# Side-chain choices in a minibinder for a RovC-like domain

The target is the T6SS transcription factor RovC-like DNA binding domain-containing protein from Alphaproteobacteria.

Target sequence: MSATGTTPIADLAPQSDDLTDYDHAHMTLYLRLYDAAESGASLQEVGEILFGIDAAKEPERAKRMYDSHLARARWMTEHGYRKLLEGGNG

Starting binder sequence: LRRQRRRLNEVRRLFKRFKRKGRANLRLLYAMAKMTLGIMRRAKEEASPENRREYERLMRDLEALMAEIDKAIEEAEEREAARRKAAQ

Modelled complex:
Amino acid sequence: MSATGTTPIADLAPQSDDLTDYDHAHMTLYLRLYDAAESGASLQEVGEILFGIDAAKEPERAKRMYDSHLARARWMTEHGYRKLLEGGNG
Amino acid sequence: LRRQRRRLNEVRRLFKRFKRKGRANLRLLYAMAKMTLGIMRRAKEEASPENRREYERLMRDLEALMAEIDKAIEEAEEREAARRKAAQ
Repeated sequence: MSATGTTPIADLAPQSDDLTDYDHAHMTLYLRLYDAAESGASLQEVGEILFGIDAAKEPERAKRMYDSHLARARWMTEHGYRKLLEGGNG
Repeated sequence: LRRQRRRLNEVRRLFKRFKRKGRANLRLLYAMAKMTLGIMRRAKEEASPENRREYERLMRDLEALMAEIDKAIEEAEEREAARRKAAQ
């Protein structure tokens, strides 16, 4: 349940070449998702724990949320991170 | 102010867990920390004098933590480079 005053989690993470307000709001989600994926967590576990959805009832939605947010997390580790470093004088 | 203090504490907790993880995990943590620092900087500009001092304290703590995370990223890159060389 993401009722703690954060921006709601979308079905699809951003595909922008720049950092977005959504990314600012959900950096913890990206980090937890990346760690869970490395640990071999199932789509059902991730859906329930991180996205607050039942993957058995909404399998296509769960997969969209998982795939798009994991892709964004990976993008963040390379391109987003680099953009943040370049924001400081390099 | 309370939200940003909470985020700083989360970054601290995650760093203790992730200190020896690979560079990808640590880069995500650094990004979280840097984004938090930016939010604090902007919020400080409009804060009351009392809150402004607290933001300055939190920002100093976060900057110190970011330096530790940056060092951990360098170490992770060294480990990964060593593994790639050993695999040749």

All structures and changes in binding described here are computed predictions, not measurements.

## The binder's second helix

Round 1. What happens when binder Asn25 changes to Gln and Met32 to Trp?

Result: Predicted affinity is lower, and the starting design stays. Gln25 adds hydrogen bonds to target Asp35 and Glu38, and Trp32 bonds to target His24. However, binder Arg17 and Arg27 lose their salt bridges, which may outweigh those gains.

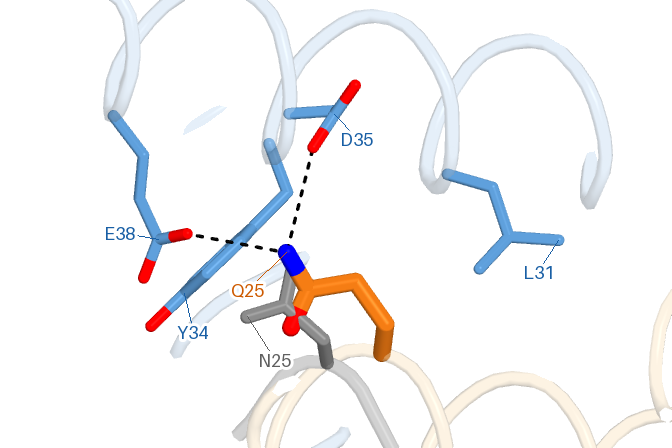
Asn25 to Gln, with the old side chain gray, the new one orange, and target Leu31, Tyr34, Asp35 and Glu38 blue. Throughout, dashed lines are the polar contacts of just the one model drawn; the discussion ignores those that don't recur across predictions.

Round 2. How does the binder fare with Asn25 to Ala and Arg27 to Met?

Result: The pair is predicted to be strongly deleterious and is dropped. The binder can no longer be placed reliably. Arg27 had hydrogen-bonded to the backbone of target Thr77 and paired with target Glu78, interactions that a methionine side chain is unlikely to replace.

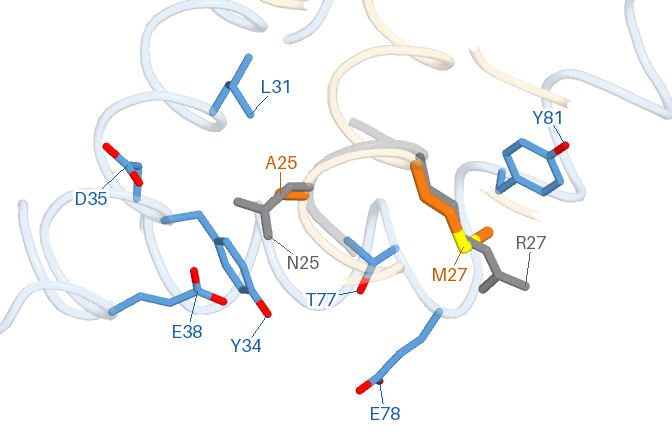
Arg27 to Met and Asn25 to Ala, with target Tyr34, Thr77, Glu78 and Tyr81.

Round 3. What if binder Asn25 to Gln and Met32 to Trp are combined with Arg7 to Glu and Ala31 to Ile?

Result: Predicted affinity is higher, and all four substitutions are carried forward. Where Ala31 reached only target Met76, Ile31 also meets Leu19, Met27, Tyr81 and Leu84. In the first helix, Glu7 hydrogen-bonds to target His24, whose backbone Arg7 had bound. Comparison with round 1 points to Glu7, Ile31 or both, and better filling of a hydrophobic pocket is a plausible reason.

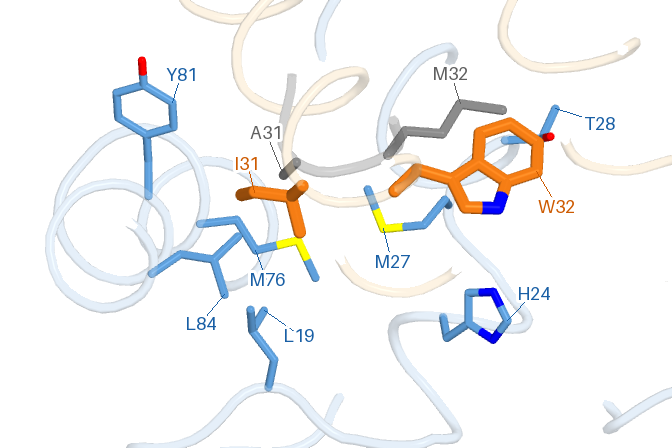
Ala31 to Ile and Met32 to Trp, with target Leu19, Met27, Met76, Tyr81 and Leu84.

Round 4. What is the effect of binder Ala24 to Leu with Leu28 to Phe?

Result: This is predicted to be deleterious, so the round 3 design remains the best so far. Leu24 touches target Tyr34 and Thr77, as alanine did. Phe28 gains target Tyr30, Tyr34 and Ala73 but leaves Met27, and binder Lys21 loses its salt bridge to target Asp35. The added bulk may disturb the fit nearby.

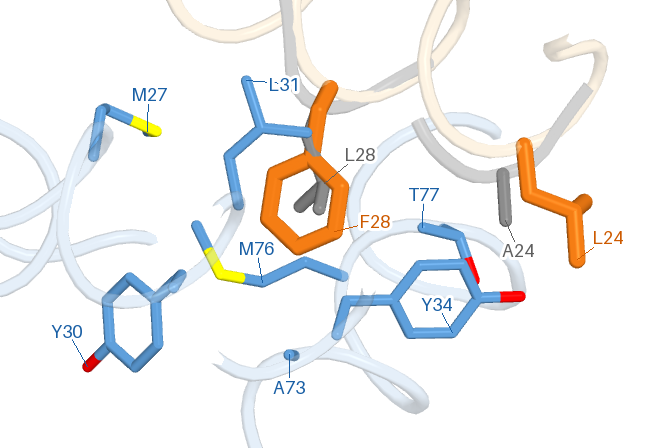
Leu28 to Phe and Ala24 to Leu, with target Tyr30, Tyr34, Ala73 and Thr77.

Round 5. How do binder Gln25 to Ser and Ile31 to Ala compare with the best design so far?

Result: Predicted affinity is much lower, and neither is kept. Ser25 retains target Tyr34 but lacks the hydrogen bonds to Asp35 and Glu38. Ala31 gives up target Leu19, Met27 and Met76, and the binder shifts. The shorter side chains probably hold it less firmly in place.

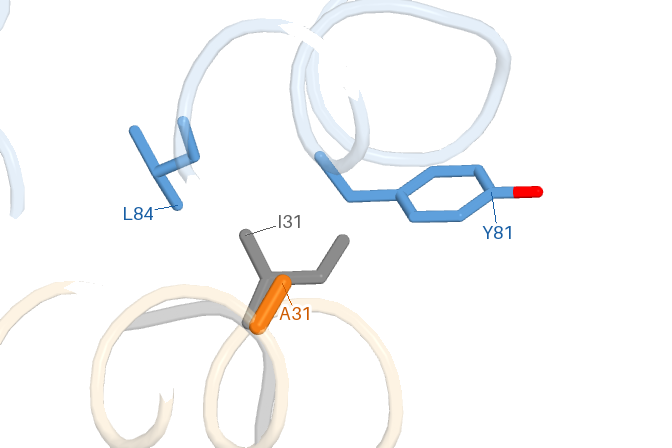
Ile31 to Ala near target Tyr81 and Leu84, with the old binder overlaid on the new pose.

Round 6. What follows from changing binder Arg27 to Trp and Met35 to Gln?

Result: These substitutions are rejected, with far lower predicted affinity. Trp27 lies against target Tyr81 and Leu84 but forfeits arginine's hydrogen bond to the Thr77 backbone. Gln35 keeps target His24 and loses Leu19, a hydrophobic partner likely better suited to methionine.

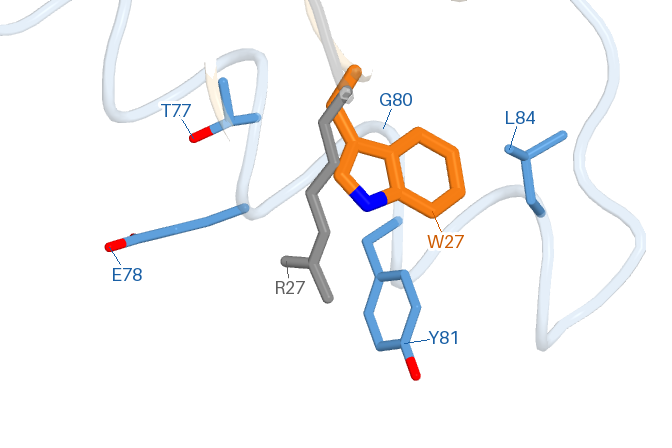
Arg27 to Trp, with target Thr77, Glu78, Tyr81 and Leu84.

## The first and second helices together

Round 7. What comes of binder Glu7 to Gln, Arg23 to Glu, Leu28 to Val and Ile31 to Gly?

Result: The set is predicted to be highly deleterious and is discarded. Val28 no longer reaches target Met27, and Gly31 only grazes target Leu84 and Leu85. Gln7 loses the bond to target His24, while binder position 23 has no lasting contact either way. The binder moves, plausibly because its central hydrophobic side chains have shrunk.

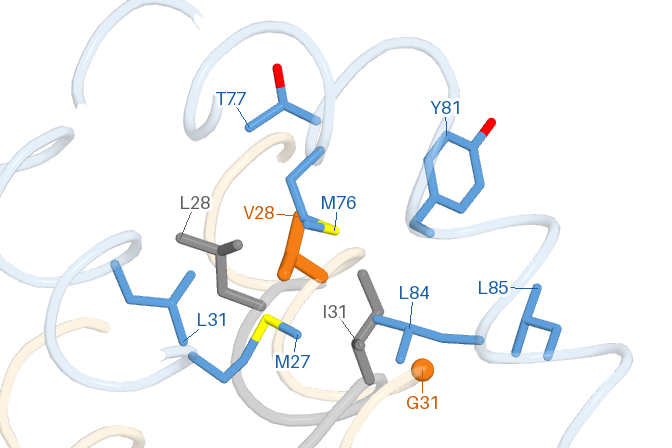
Leu28 to Val and Ile31 to Gly, with target Met27, Leu31, Met76 and Leu84.

Round 8. How does the binder respond to Glu7 to Asn, Phe18 to Trp, Arg27 to Met and Leu28 to Glu?

Result: Predicted affinity falls sharply, and the round 3 design stands. No trustworthy arrangement emerges, so only the old contacts offer clues. Leu28 sat among target Met27, Leu31, Met76 and Thr77, where burying a charge would probably be costly. The Arg27 side chain that bonded to the target backbone is also gone.

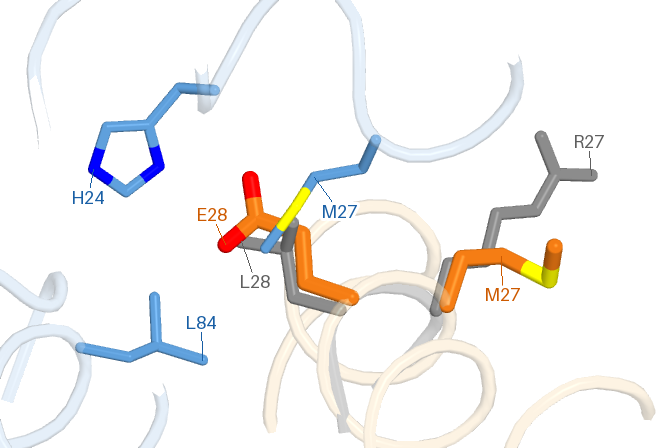
Leu28 to Glu and Arg27 to Met, with target His24, Met27 and Leu84 and the old binder overlaid on the new pose.

Round 9. What do binder Phe18 to Ile and Ile31 to Ala do together?

Result: They are predicted to be deleterious and are not retained. Phe18 rested on target Leu31 and Asp35, whereas Ile18 finds no stable partner. Ala31 again loses target Leu19, Met27 and Met76. As in rounds 5 and 7, the binder shifts, suggesting that a larger side chain at position 31 helps seat it.

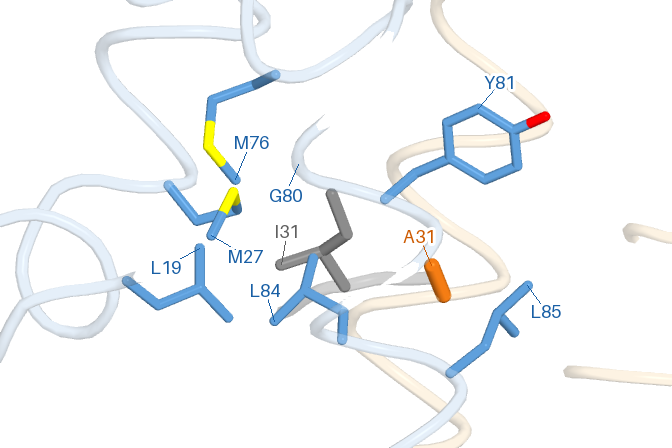
Ile31 to Ala, with target Leu19, Met27, Met76, Tyr81 and Leu84.

Round 10. What happens with binder Lys19 to Arg and Ala24 to Gly?

Result: The pair is predicted to be beneficial and gives the new best design so far. Binder position 19 has no persistent target contact before or after. Gly24 only brushes target Tyr34 and Thr77, where alanine packed. Binder Leu28 gains target Tyr34, although Gln25 loses its bond to target Glu38. Removing a methyl group may let the helix settle better, but neither substitution is tested alone.

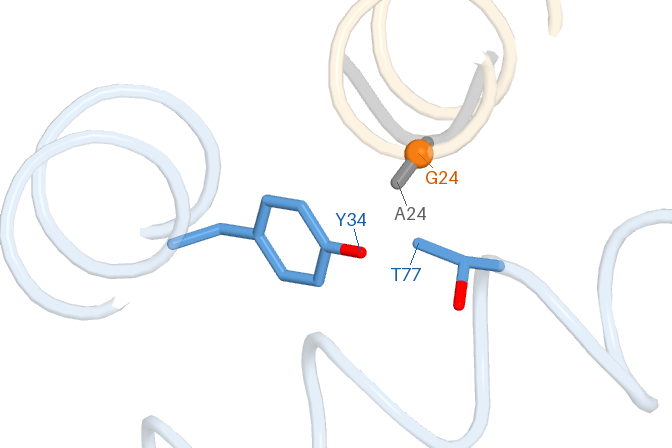
Ala24 to Gly, with target Tyr34 and Thr77.

## The flanks near target Asp35 and Leu84

Round 11. What is the effect of binder Phe18 to Tyr, Lys34 to His, Thr36 to Glu and Arg41 to Tyr?

Result: Predicted affinity is lower, so the round 10 design stays. Tyr18 preserves the contacts with target Leu31 and Asp35, and His34 the one with target Leu84. Position 41 engages nothing steadily on the target. Glu36 hydrogen-bonds to target His24, which threonine hardly reached, but binder Glu7 loses its own bond there. The two glutamates may compete.

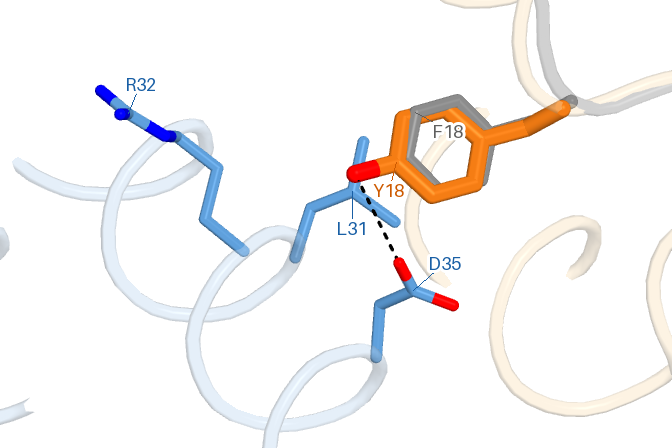
Phe18 to Tyr, with target Leu31, Arg32 and Asp35.

Round 12. What if binder Phe18 to Tyr is paired with Lys34 to Ala?

Result: The change is predicted to be about neutral and is not adopted. Tyr18 keeps phenylalanine's partners, and Ala34 still touches target Leu84. Both seem tolerated, which suggests that the loss in round 11 comes from among its other three substitutions.

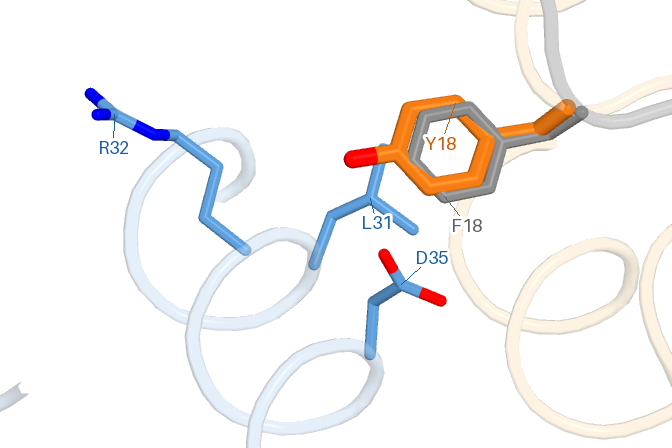
Phe18 to Tyr beside target Leu31, Arg32 and Asp35.

Round 13. How does the binder fare with Gln25 to Arg, Trp32 to Asn, Arg41 to Tyr and Ile73 to Tyr?

Result: Predicted affinity is far lower, and the set is dropped. Arg25 replaces glutamine's hydrogen bond to target Asp35 with a salt bridge, but binder Lys21 loses its bridge to the same residue. Asn32 still meets target Met27, presumably with less hydrophobic cover. In the third helix, Tyr73 loses isoleucine's contact with target Tyr81.

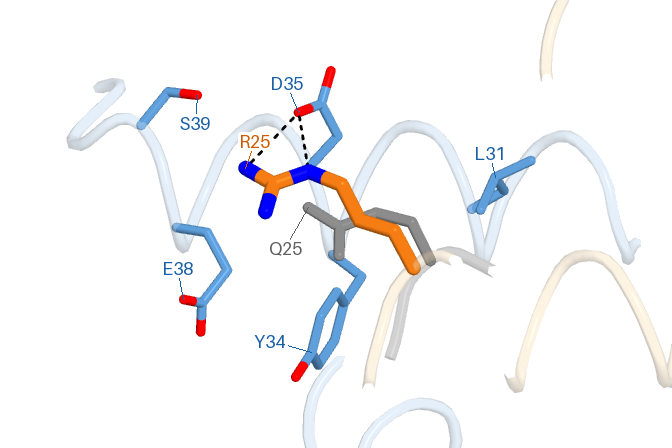
Gln25 to Arg, with target Tyr34, Asp35 and Glu38.

## The surface around target Tyr34 and Met76

Round 14. What follows from binder Gln25 to Ile, Ile31 to Leu, Trp32 to Met and Lys34 to Ser?

Result: The combination is predicted to be deleterious and is set aside. Ile25 cannot hydrogen-bond to target Asp35. Leu31 on the binder gains target Gly80 but misses Leu19 and Met27, hinting that this pocket is sensitive to shape as well as hydrophobicity. Binder Met32 and Ser34 keep their predecessors' contacts.

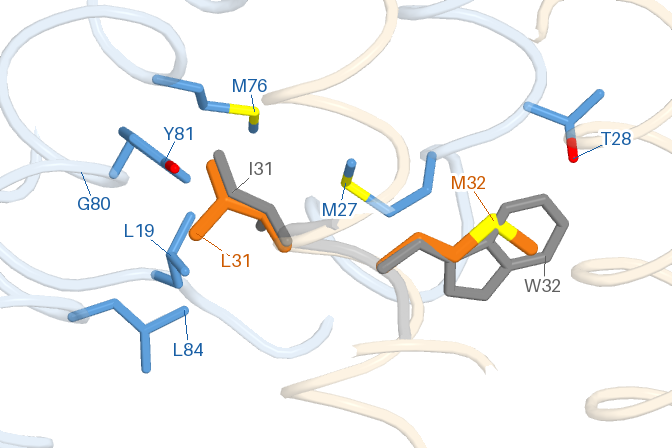
Ile31 to Leu and Trp32 to Met, with target Leu19, Met27, Met76 and Gly80.

Round 15. What comes of binder Gly24 to Ile, Gln25 to Met, Lys34 to Asn and Arg41 to His?

Result: Predicted affinity is much lower, and none is kept. Ile24 presses on target Tyr34 and Thr77, which glycine only skimmed, and Met25 lacks the hydrogen bond to target Asp35. Contacts at binder positions 34 and 41 are unchanged. Binder Leu14 and Phe18 both leave target Leu31, perhaps because bulk at position 24 props the surfaces apart.

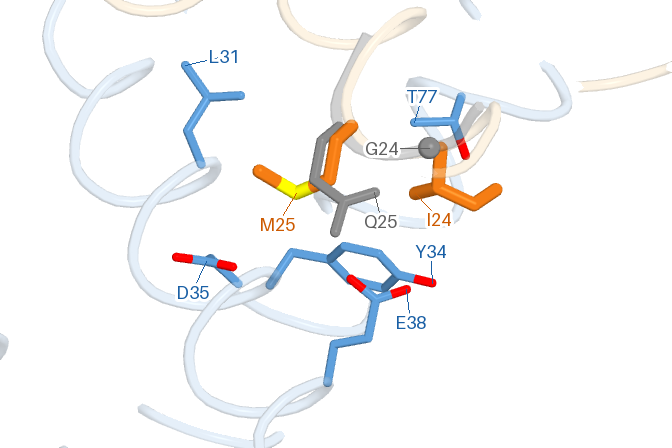
Gln25 to Met and Gly24 to Ile, with target Leu31, Tyr34, Asp35 and Thr77.

Round 16. How does the binder respond to Arg27 to Tyr, Leu28 to Val, Trp32 to Tyr and Met35 to Tyr?

Result: These substitutions are predicted to be strongly deleterious and are rejected. Tyr27 loses the backbone bond to target Thr77, and Val28 loses target Met27, Tyr34 and Thr77. Tyr32 adds a contact with target His24 and Tyr35 a hydrogen bond to target Asp21, apparently too little to compensate.

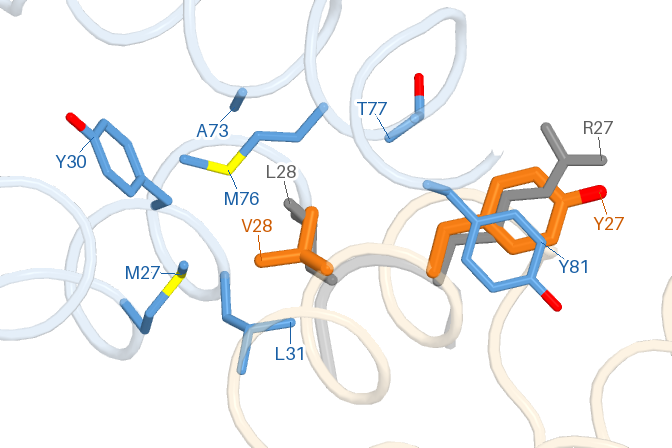
Leu28 to Val and Arg27 to Tyr, with target Met27, Leu31, Met76, Thr77 and Tyr81.

## The whole interface

The best design overall comes from round 10, with a confidently modelled interface and far higher predicted affinity than the start. It carries Arg7 to Glu, Lys19 to Arg, Ala24 to Gly, Asn25 to Gln, Ala31 to Ile and Met32 to Trp.

Final binder sequence: LRRQRRELNEVRRLFKRFRRKGRGQLRLLYIWAKMTLGIMRRAKEEASPENRREYERLMRDLEALMAEIDKAIEEAEEREAARRKAAQ

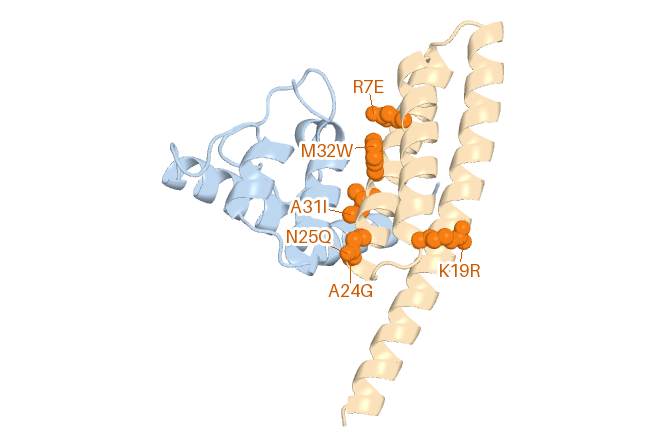
The final complex, with the target pale blue, the binder pale orange and the side chains that differ from the start as orange spheres.

Because substitutions always come in groups, preferences at single positions are inferences. The predictions favor a hydrophobic core on the binder's second helix: Leu28 against target Met27, Leu31, Tyr34, Met76 and Thr77, and Ile31 among target Leu19, Met27, Met76, Tyr81 and Leu84. Binder Trp32 and Met35 extend this patch.

Around it, they favor binder Arg27 bonding to the target Thr77 backbone, Gln25 and Lys21 engaging target Asp35, and Glu7 meeting target His24. Binder position 24 appears best kept tiny, position 18 accepts Phe or Tyr, and position 34 seems more forgiving. The predictions disfavor replacing Arg27, shrinking or reshaping positions 28 and 31, placing a charge at 28, and adding polar contacts that merely displace existing ones.